# Engineering an antibody Fv against NusB

Target, transcription antitermination protein NusB from Betaproteobacteria: MKSPRRRARELAVQAIYQAGINKTAAPEIAKNIHELSQTSNMDEELFNKLFFGAQTHAAEYMEKISPLLDRDEKDLSPIERAVLLVACHELSTMPETPYPVIINEAIEVTKTFGGTDGHKFVNGILDQLASRIRPDEPRRKG

Starting Fv, numbered sequentially along each chain: VH: QVQLVQSGAEMKKPGASVKVSCKASGYTSTNYLMHWVRQAPGQGLEWMGWISPRGGNTNYAQKFQDWVTMTRDTSINTAYMELRLRSDDTAVYYCARQPLLLPGPRGLDWGQGTLVTVSS VL: DIQMTQSPSFLSASVGDRVTITCRASQGISSFLAWYQQKPGKAPKLLIYAASNLQRGVPSRFGGSGSGTEFTLTISSLQPEDFATYYCQQYHSYSFTFGPGTKVEIK

Predicted complex (target, then binder):
């Protein structure tokens, strides 16, 4: 059974994916996700923070992410883009969650939508991003 | 039980238009993409594009840009694909519904297909 | 649009054979690749998503691998019901581009 916080991150990724397709306003997307999740154990506060934060600050976060990409931003998979935006927002605004946890959660969410090999791309980018956003957070020893 | 039911077979001449319908029954949400995929006799699957019924926005494959028009009528849960036909457009045209909860093909439901025959 | 190719276009095989089909993408698509089976007169059936994950209800003799630009579908011991056409399909973008297909026929 996935944790309520893992489900919140997955749903935030799905909401951002949907926002790239539809011209539906973010509050309406969030309302639809909330209604669909009433039977699931999802951390609603975390979902709202991640979805609205990542969506509102997407341009700012993409400025940080784009130099780390091996291709143009427009050729980035919308699934990978959504995972990177959610993780970037969590790294930037939620210091109570250690960066290794944020990266691991992003990897697991990526596996849900893009398979085991797709997560290597996301992991490489987020490792670099974490060191830039959180330079003072102690690193785990190998 | 959810189903996609497409309109019946069409016989057309080059230069005519065809408008194929795809009615979604058993669905309570408009939060999906309706894809259109065609298959000429003896040939492979060819993705044409999608429409989002909620917003009416579309994404067409480059080959079909300026050639296909996808529309919908949300009051009857029906999507449409309209194509100005050439002699090489004989194909079975499928609709396929992608729920937006699952990026990618995992939740696709397929219609039964509509044969459009173009003959001079 | 991302172009997909498949090889071979056609293969002839016997029941019990191991079958391998290759799919290539014109650019990196991570692991956002699906495999479909299609029988005459039927809509395509999803076999594998995310390059290697079996769809629910698909026999374990089907396997997928690959990432980036090159992918394979393997059928470890071909069964009579497996004679069909197989398509790869990318979903790295919002577009769903298919490969041209590989027809597997009885020898």
């Amino acid at each position: 059974m996935k944790s309520p916080r893992r489900r919140a991150r997955e749903l935030a990724v799905q909401a951002i994916y949907q926002a790239g397709i539809n011209k539906t306003a973010a509050p309406e997307i969030a309302k639809n996700i909330h209604e669909l999740s009433q039977t699931s154990n999802m951390d609603e506060e975390l979902f709202n923070k991640l979805f609205f934060g990542a969506q509102t600050h997407a341009a700012e976060y993409m400025e940080k992410i784009s130099p780390l990409l091996d291709r143009d931003e427009k050729d980035l998979s919308p699934i990978e883009r959504a995972v990177l935006l959610v993780a970037c927002h969590e790294l930037s605004t939620m210091p109570e969650t250690p960066y290794p946890v944020i990266i691991n959660e992003a990897i697991e969410v990526t596996k849900t939508f893009g398979g085991t090999d797709g997560h290597k791309f996301v992991n490489g980018i987020l490792d670099q991003l974490a060191s830039r956003i959180r330079p003072d957070e102690p690193r785990r020893k190998g | 039980q959810v189903q996609l039911v497409q309109s019946g077979a069409e016989m057309k001449k080059p230069g005519a238009s065809v408008k194929v319908s795809c009615k979604a029954s058993g669905y309570t949400s408009t939060n999906y993409l309706m894809h259109w995929v065609r298959q000429a006799p003896g040939q492979g699957l060819e993705w044409m594009g999608w429409i989002s019924p909620r917003g009416g926005n579309t994404n067409y494959a480059q080959k079909f840009q300026d050639w296909v028009t996808m529309t919908r009528d949300t009051s009857i849960n029906t999507a449409y694909m309209e194509l100005r036909l050439r002699s090489d457009d004989t194909a079975v045209y499928y609709c396929a519904r992608q729920p937006l909860l699952l990026p990618g093909p995992r939740g696709l439901d397929w219609g039964q297909g509509t044969l459009v025959t173009v003959s001079s | 649009d991302i172009q997909m190719t498949q090889s071979p276009s056609f293969l002839s095989a016997s029941v019990g054979d191991r079958v391998t089909i290759t799919c290539r993408a014109s650019q990196g698509i991570s692991s956002f690749l699906a495999w479909y089976q299609q029988k005459p007169g039927k809509a395509p059936k999803l076999l594998i998503y995310a390059a290697s994950n079996l769809q629910r209800g698909v026999p374990s003799r089907f396997g997928g691998s690959g990432s980036g630009t090159e992918f394979t579908l393997t059928i470890s011991s071909l069964q009579p019901e497996d004679f069909a056409t197989y398509y790869c399909q990318q979903y790295h973008s919002y577009s769903f581009t298919f490969g041209p297909g590989t027809k597997v026929e009885i020898k």

Binding was never measured; all structures and outcomes described here were predicted by computer.

## Polar contacts and the heavy-chain loops

Step 1 put lysine in place of heavy Ser52 and arginine in place of light His92, and greatly underperformed the starting Fv in silico. Ser52 had hydrogen-bonded to target Asn22, while His92 had rested against target Ser77 and bonded to it through the backbone. The long cationic side chains may have fitted poorly, but no reliable binding mode emerged to show why. The starting Fv remained the template, the best design so far, on which the next step was built and judged.

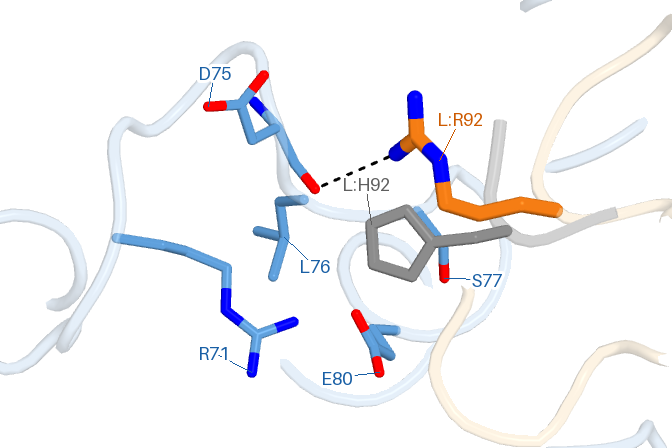
Arginine in place of light His92 near target Ser77 and Glu80, with the old side chain gray, the new one orange and target residues blue. Dashes in these pictures mark polar contacts in a single prediction; a bond that most other predictions lack is treated as absent in the text.

In step 2, aspartate in place of heavy Asn31 and tryptophan in place of heavy Arg106 were together expected to help. Position 31 switched its hydrogen bond from target Gln18 to Asn32. Arg106 had only grazed target Thr112, whereas tryptophan lay against target Tyr17 and Phe113, plausibly because a broad ring suited that aromatic surface. Both replacements entered the template.

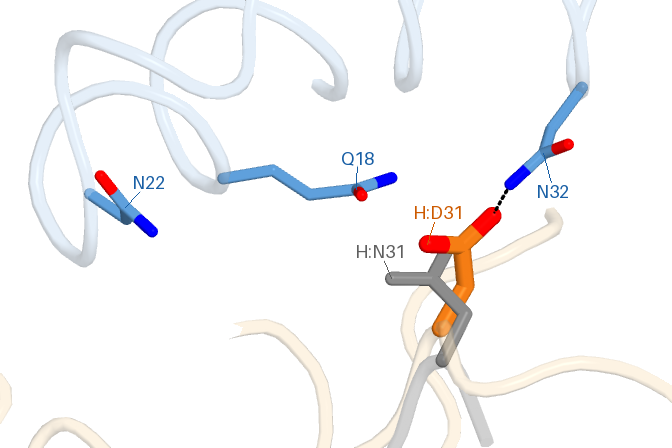
Aspartate in place of heavy Asn31, with target Gln18, Asn22 and Asn32.

Step 3, with isoleucine in place of heavy Asp31 and histidine in place of light Tyr91, underperformed in silico. Isoleucine still touched target Asn32 but could not hydrogen-bond to it, and the smaller histidine lost tyrosine's contact with target Ile79. Either loss could have mattered.

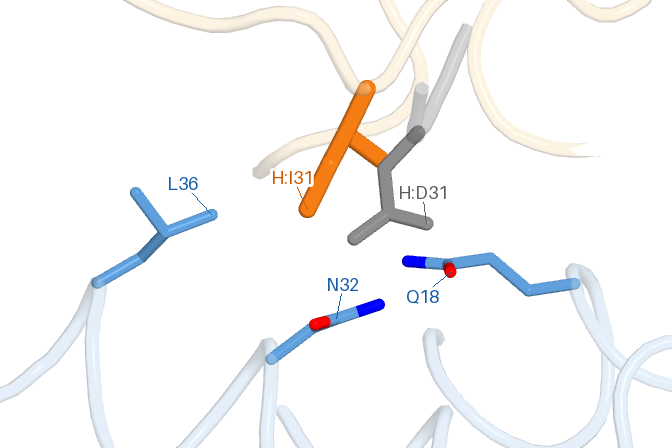
Isoleucine in place of heavy Asp31, with target Gln18, Asn32 and Leu36.

Phenylalanine in place of heavy Arg54 and serine in place of heavy Leu100, in step 4, were expected to hurt. The neutral ring met target Asn32 but gave up arginine's salt bridge to target Glu28. Leu100 had nestled against target Tyr17 and Gln18, its backbone bonding to Gln14 and Gln18; serine merely brushed Gln14, and the antibody shifted.

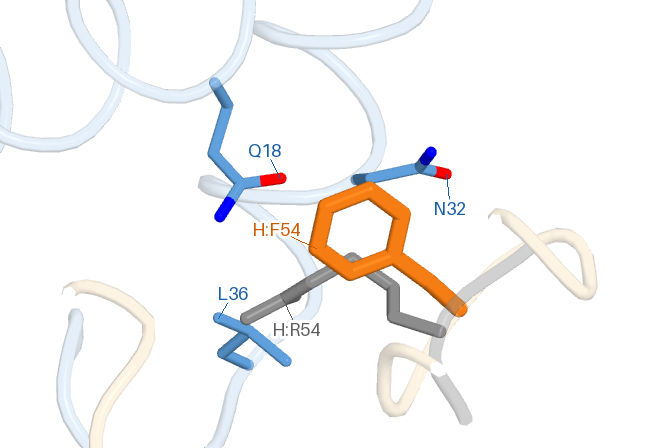
Phenylalanine in place of heavy Arg54 near target Gln18, Asn32 and Leu36, with the old binder overlaid on the new pose.

## Around target Tyr17

Step 5 combined glycine in place of light Ser30 with phenylalanine in place of light Tyr94, and underperformed badly in silico. Each replacement removed a hydroxyl group: Ser30 had hydrogen-bonded to target Glu80, and Tyr94 to the backbone of target Tyr17. The variant could not be placed reliably, leaving its contacts unknown.

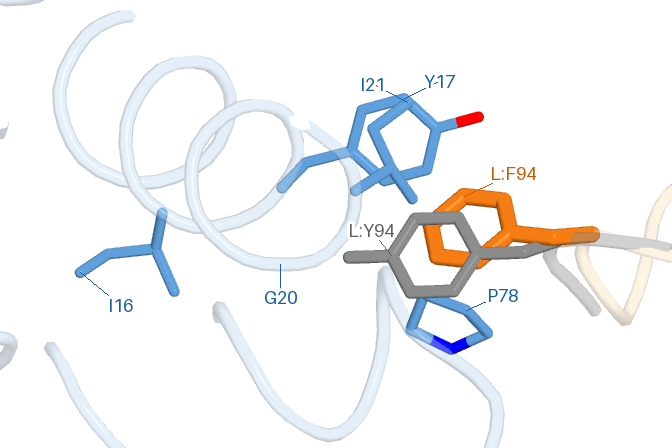
Phenylalanine in place of light Tyr94, with target Tyr17, Gly20, Ile21 and Pro78.

Glutamate in place of heavy Gln98, alone in step 6, was expected to hurt severely. Glutamine had hydrogen-bonded to target Tyr17. Glutamate has nearly the same shape but is charged and lacks the amide donor, so this site probably favored a neutral polar group, although no dependable complex was available to confirm that.

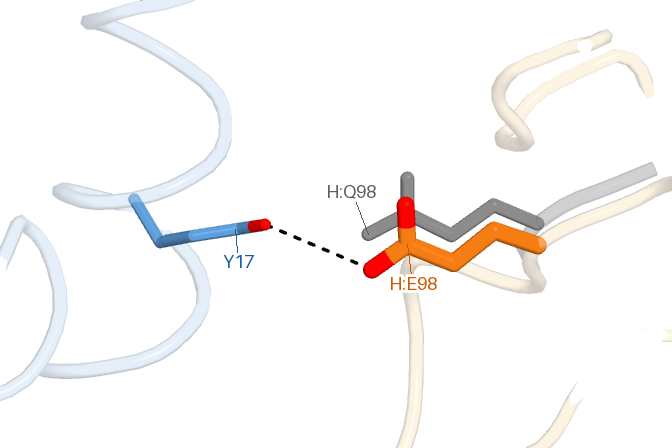
Glutamate in place of heavy Gln98, beside target Tyr17.

With histidine in place of heavy Arg54 and serine again in place of heavy Leu100, step 7 underperformed by a wide margin in silico. The salt bridge to target Glu28 vanished and serine found no lasting partner. As in step 4, the antibody moved, separating heavy Leu33 from target Ile21 and breaking the bond from heavy Gln98 to target Tyr17. Both steps altered both positions, so neither identified the costlier replacement.

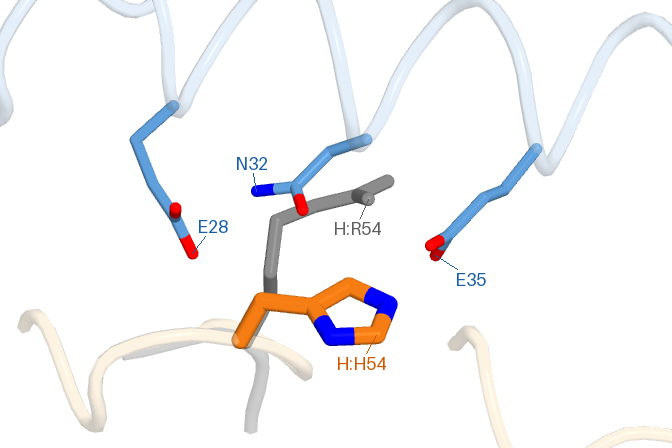
Histidine in place of heavy Arg54 near target Glu28, Asn32 and Glu35, with the old binder overlaid on the new pose.

Step 8 introduced only phenylalanine in place of light Tyr94, which was expected to hurt greatly. The ring still sat against target Tyr17, Gly20, Ile21 and Pro78, but the hydrogen bond to the Tyr17 backbone was gone. Heavy Leu100 also lost its packing against target Gln18, as did light Tyr91 against target Ile79. The hydroxyl thus appeared to steady the surrounding interface.

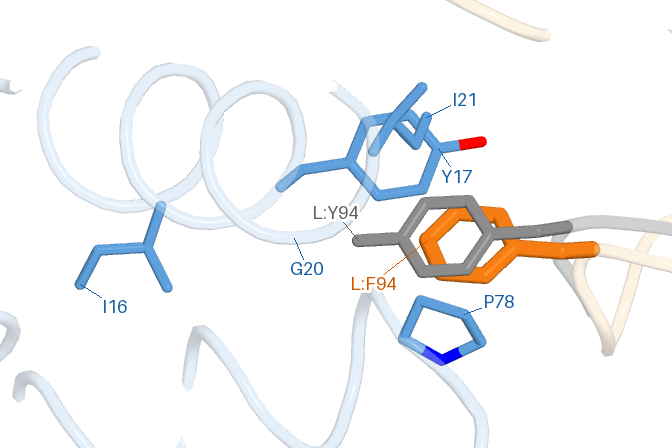
Phenylalanine in place of light Tyr94, among target Ile16, Tyr17, Gly20, Ile21 and Pro78.

In step 9, lysine in place of light Tyr91 and methionine in place of light Tyr94 strongly underperformed in silico. Lysine did not keep the nonpolar contact with target Ile79. Methionine reached target Ile21 and Pro78 but not Tyr17 or Gly20, suggesting that a flexible hydrophobic chain did only part of tyrosine's job.

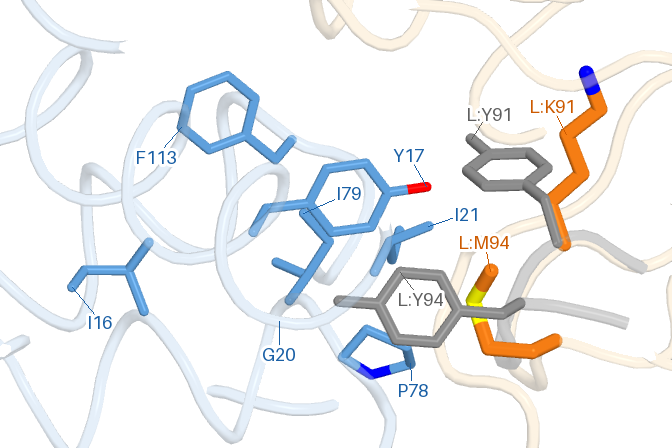
Methionine in place of light Tyr94 and lysine in place of light Tyr91, with target Tyr17, Ile21, Pro78 and Ile79.

## Heavy CDR3 and target Phe113

Step 10 put tryptophan in place of heavy Pro103 and glycine in place of light Tyr94, a pairing expected to hurt severely. Proline had contacted target Glu10 and Phe113, but no trustworthy pose showed what tryptophan did there. Losing the entire Tyr94 side chain could have been enough, so the step said little about bulk at position 103.

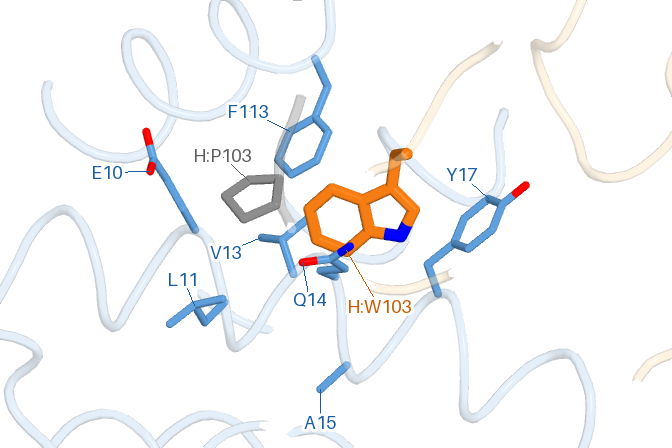
Tryptophan in place of heavy Pro103 near target Glu10, Gln14 and Phe113, with the variant overlaid on the earlier pose.

Phenylalanine in place of heavy Trp106 underperformed in silico in step 11. Tryptophan had touched target Tyr17 and Phe113, while the smaller ring held no stable contact. Aromatic character alone seemed insufficient without the reach of the indole.

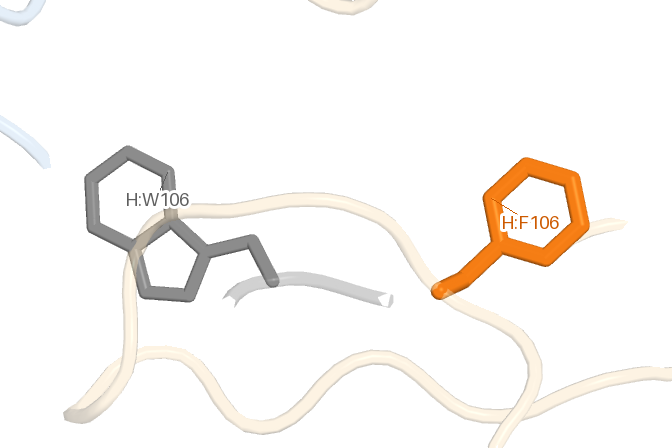
Phenylalanine in place of heavy Trp106, with the old binder overlaid on the new pose and no target residue near enough to draw.

Step 12, with leucine in place of heavy Pro103 and arginine in place of heavy Gly107, outperformed the template in silico. Leucine kept proline's contacts with target Glu10 and Phe113 and extended to Leu11 and Gln14, while heavy Pro105 also met Phe113. Arg107 had no consistent target partner. Leucine may have filled the surface better, but exchanging proline and glycine can also reshape a loop, so neither replacement earned sole credit. Both were carried forward.

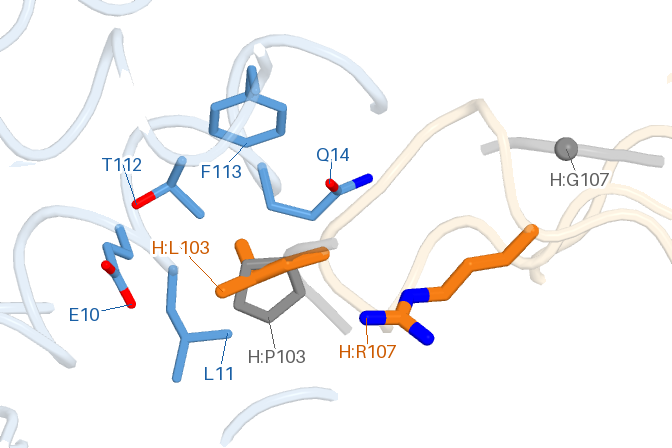
Leucine in place of heavy Pro103 and arginine in place of heavy Gly107, with target Glu10, Leu11, Gln14 and Phe113.

Lysine in place of heavy Leu100 and leucine in place of light Phe32, in step 13, were expected to hurt greatly. Leu100 had lain against target Tyr17, Gln18 and Ile21, and Phe32 had spanned target Ser77, Ile79, Glu80 and Phe113 through Gly115. A charge at the first site or a lost ring at the second may have been responsible, but the variant's placement was too uncertain to tell.

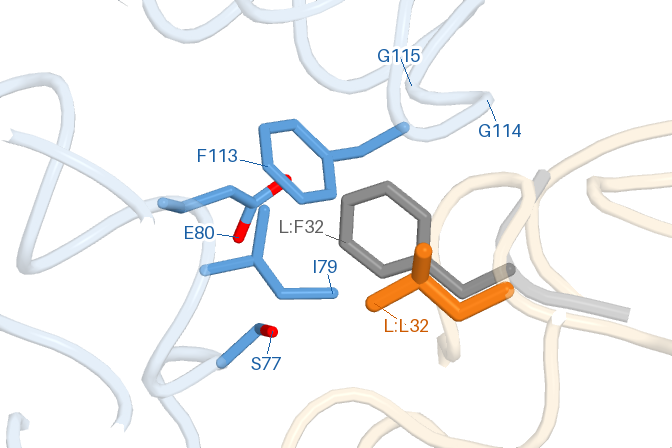
Leucine in place of light Phe32 near target Ser77, Ile79, Glu80 and Phe113, with the variant overlaid on the earlier pose.

## The surfaces at target Ile21 and Ser77

In step 14, aspartate in place of light Ser93 and phenylalanine in place of light Tyr94 underperformed in silico. Position 93 only skimmed target Pro78 with either side chain. Phenylalanine again preserved the ring's packing but lost the bond to the target Tyr17 backbone, the likelier cause given step 8.

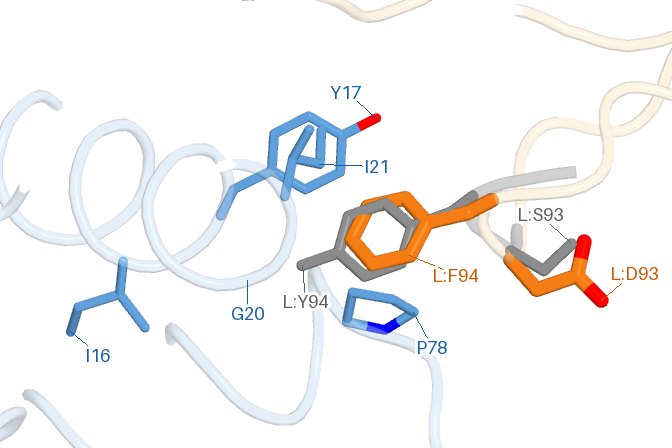
Phenylalanine in place of light Tyr94 and aspartate in place of light Ser93, with target Tyr17, Ile21 and Pro78.

Glutamate in place of heavy Leu33 was expected to hurt severely in step 15. Both side chains touched target Ile21, but nearby heavy Asp31 lost its hydrogen bonds to target Gln18 and Asn32. A carboxylate was probably costly against a hydrocarbon side chain, and may also have repelled Asp31.

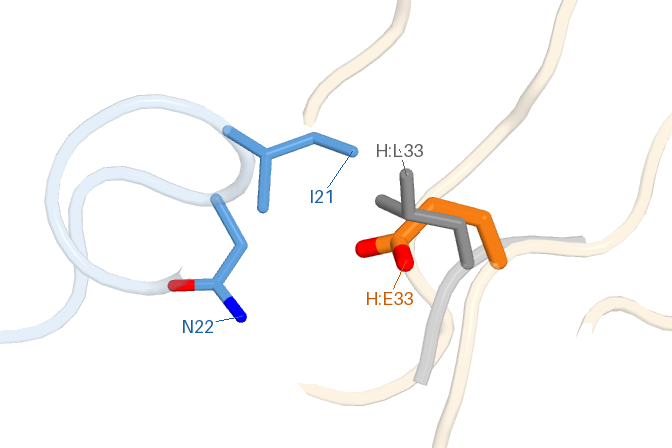
Glutamate in place of heavy Leu33, with target Ile21 and Asn22.

Step 16 put tyrosine in place of light His92 and outperformed the template in silico. Tyrosine retained the packing and backbone hydrogen bond with target Ser77, leaned on target Glu80, and added hydrogen bonds to target Arg71 and Glu80. Its longer, hydroxyl-tipped ring apparently reached polar partners that histidine could not. Although light Ser31 lost its bonds to target Gly114 and Thr116, the replacement was kept.

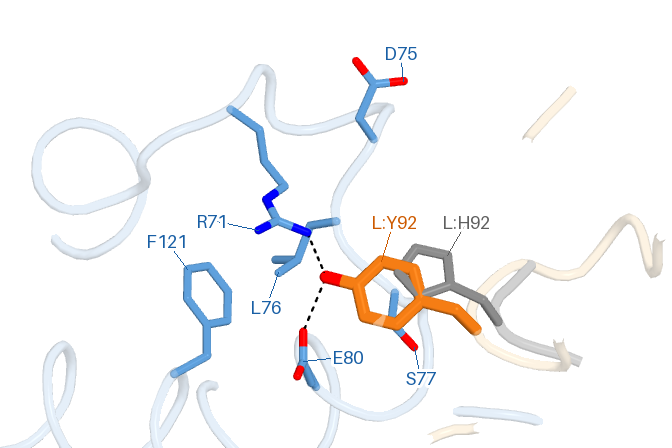
Tyrosine in place of light His92, with target Arg71, Ser77 and Glu80.

## The whole interface

The design from step 16 was the best overall and far outperformed the starting Fv in silico. It carried Asp31, Leu103, Trp106 and Arg107 in the heavy chain and Tyr92 in the light chain.

Final Fv: VH: QVQLVQSGAEMKKPGASVKVSCKASGYTSTDYLMHWVRQAPGQGLEWMGWISPRGGNTNYAQKFQDWVTMTRDTSINTAYMELRLRSDDTAVYYCARQPLLLLGPWRLDWGQGTLVTVSS VL: DIQMTQSPSFLSASVGDRVTITCRASQGISSFLAWYQQKPGKAPKLLIYAASNLQRGVPSRFGGSGSGTEFTLTISSLQPEDFATYYCQQYYSYSFTFGPGTKVEIK

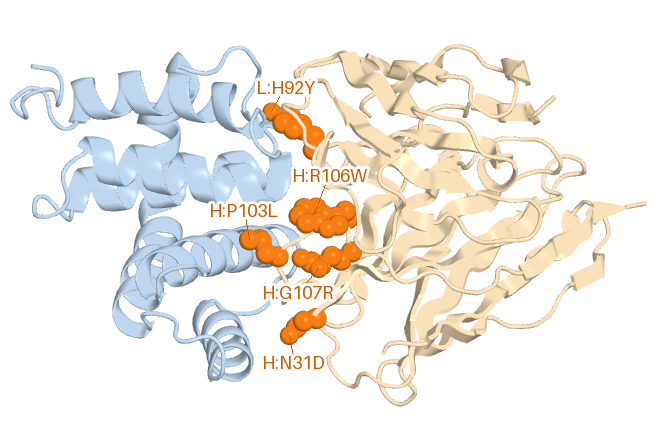
The final complex, with the target pale blue, the binder pale orange and side chains that differ from the start as orange spheres.

Around target Tyr17 and Ile21, the predictions favored nonpolar packing secured by neutral hydrogen bonds: leucine at heavy 33, glutamine at heavy 98 and tyrosine at light 94. They preferred the large ring of heavy Trp106 beside target Phe113, and light Tyr92 toward target Arg71 and Glu80. Paired replacements gave less direct support to heavy Asp31 and Arg54 as polar partners, to heavy Leu100 and light Phe32 and Tyr91 for packing, and to heavy Leu103 together with Arg107. The predictions disfavored a negative charge at heavy 33 or 98, a smaller ring at heavy 106, and every variant that removed the hydroxyl of light Tyr94.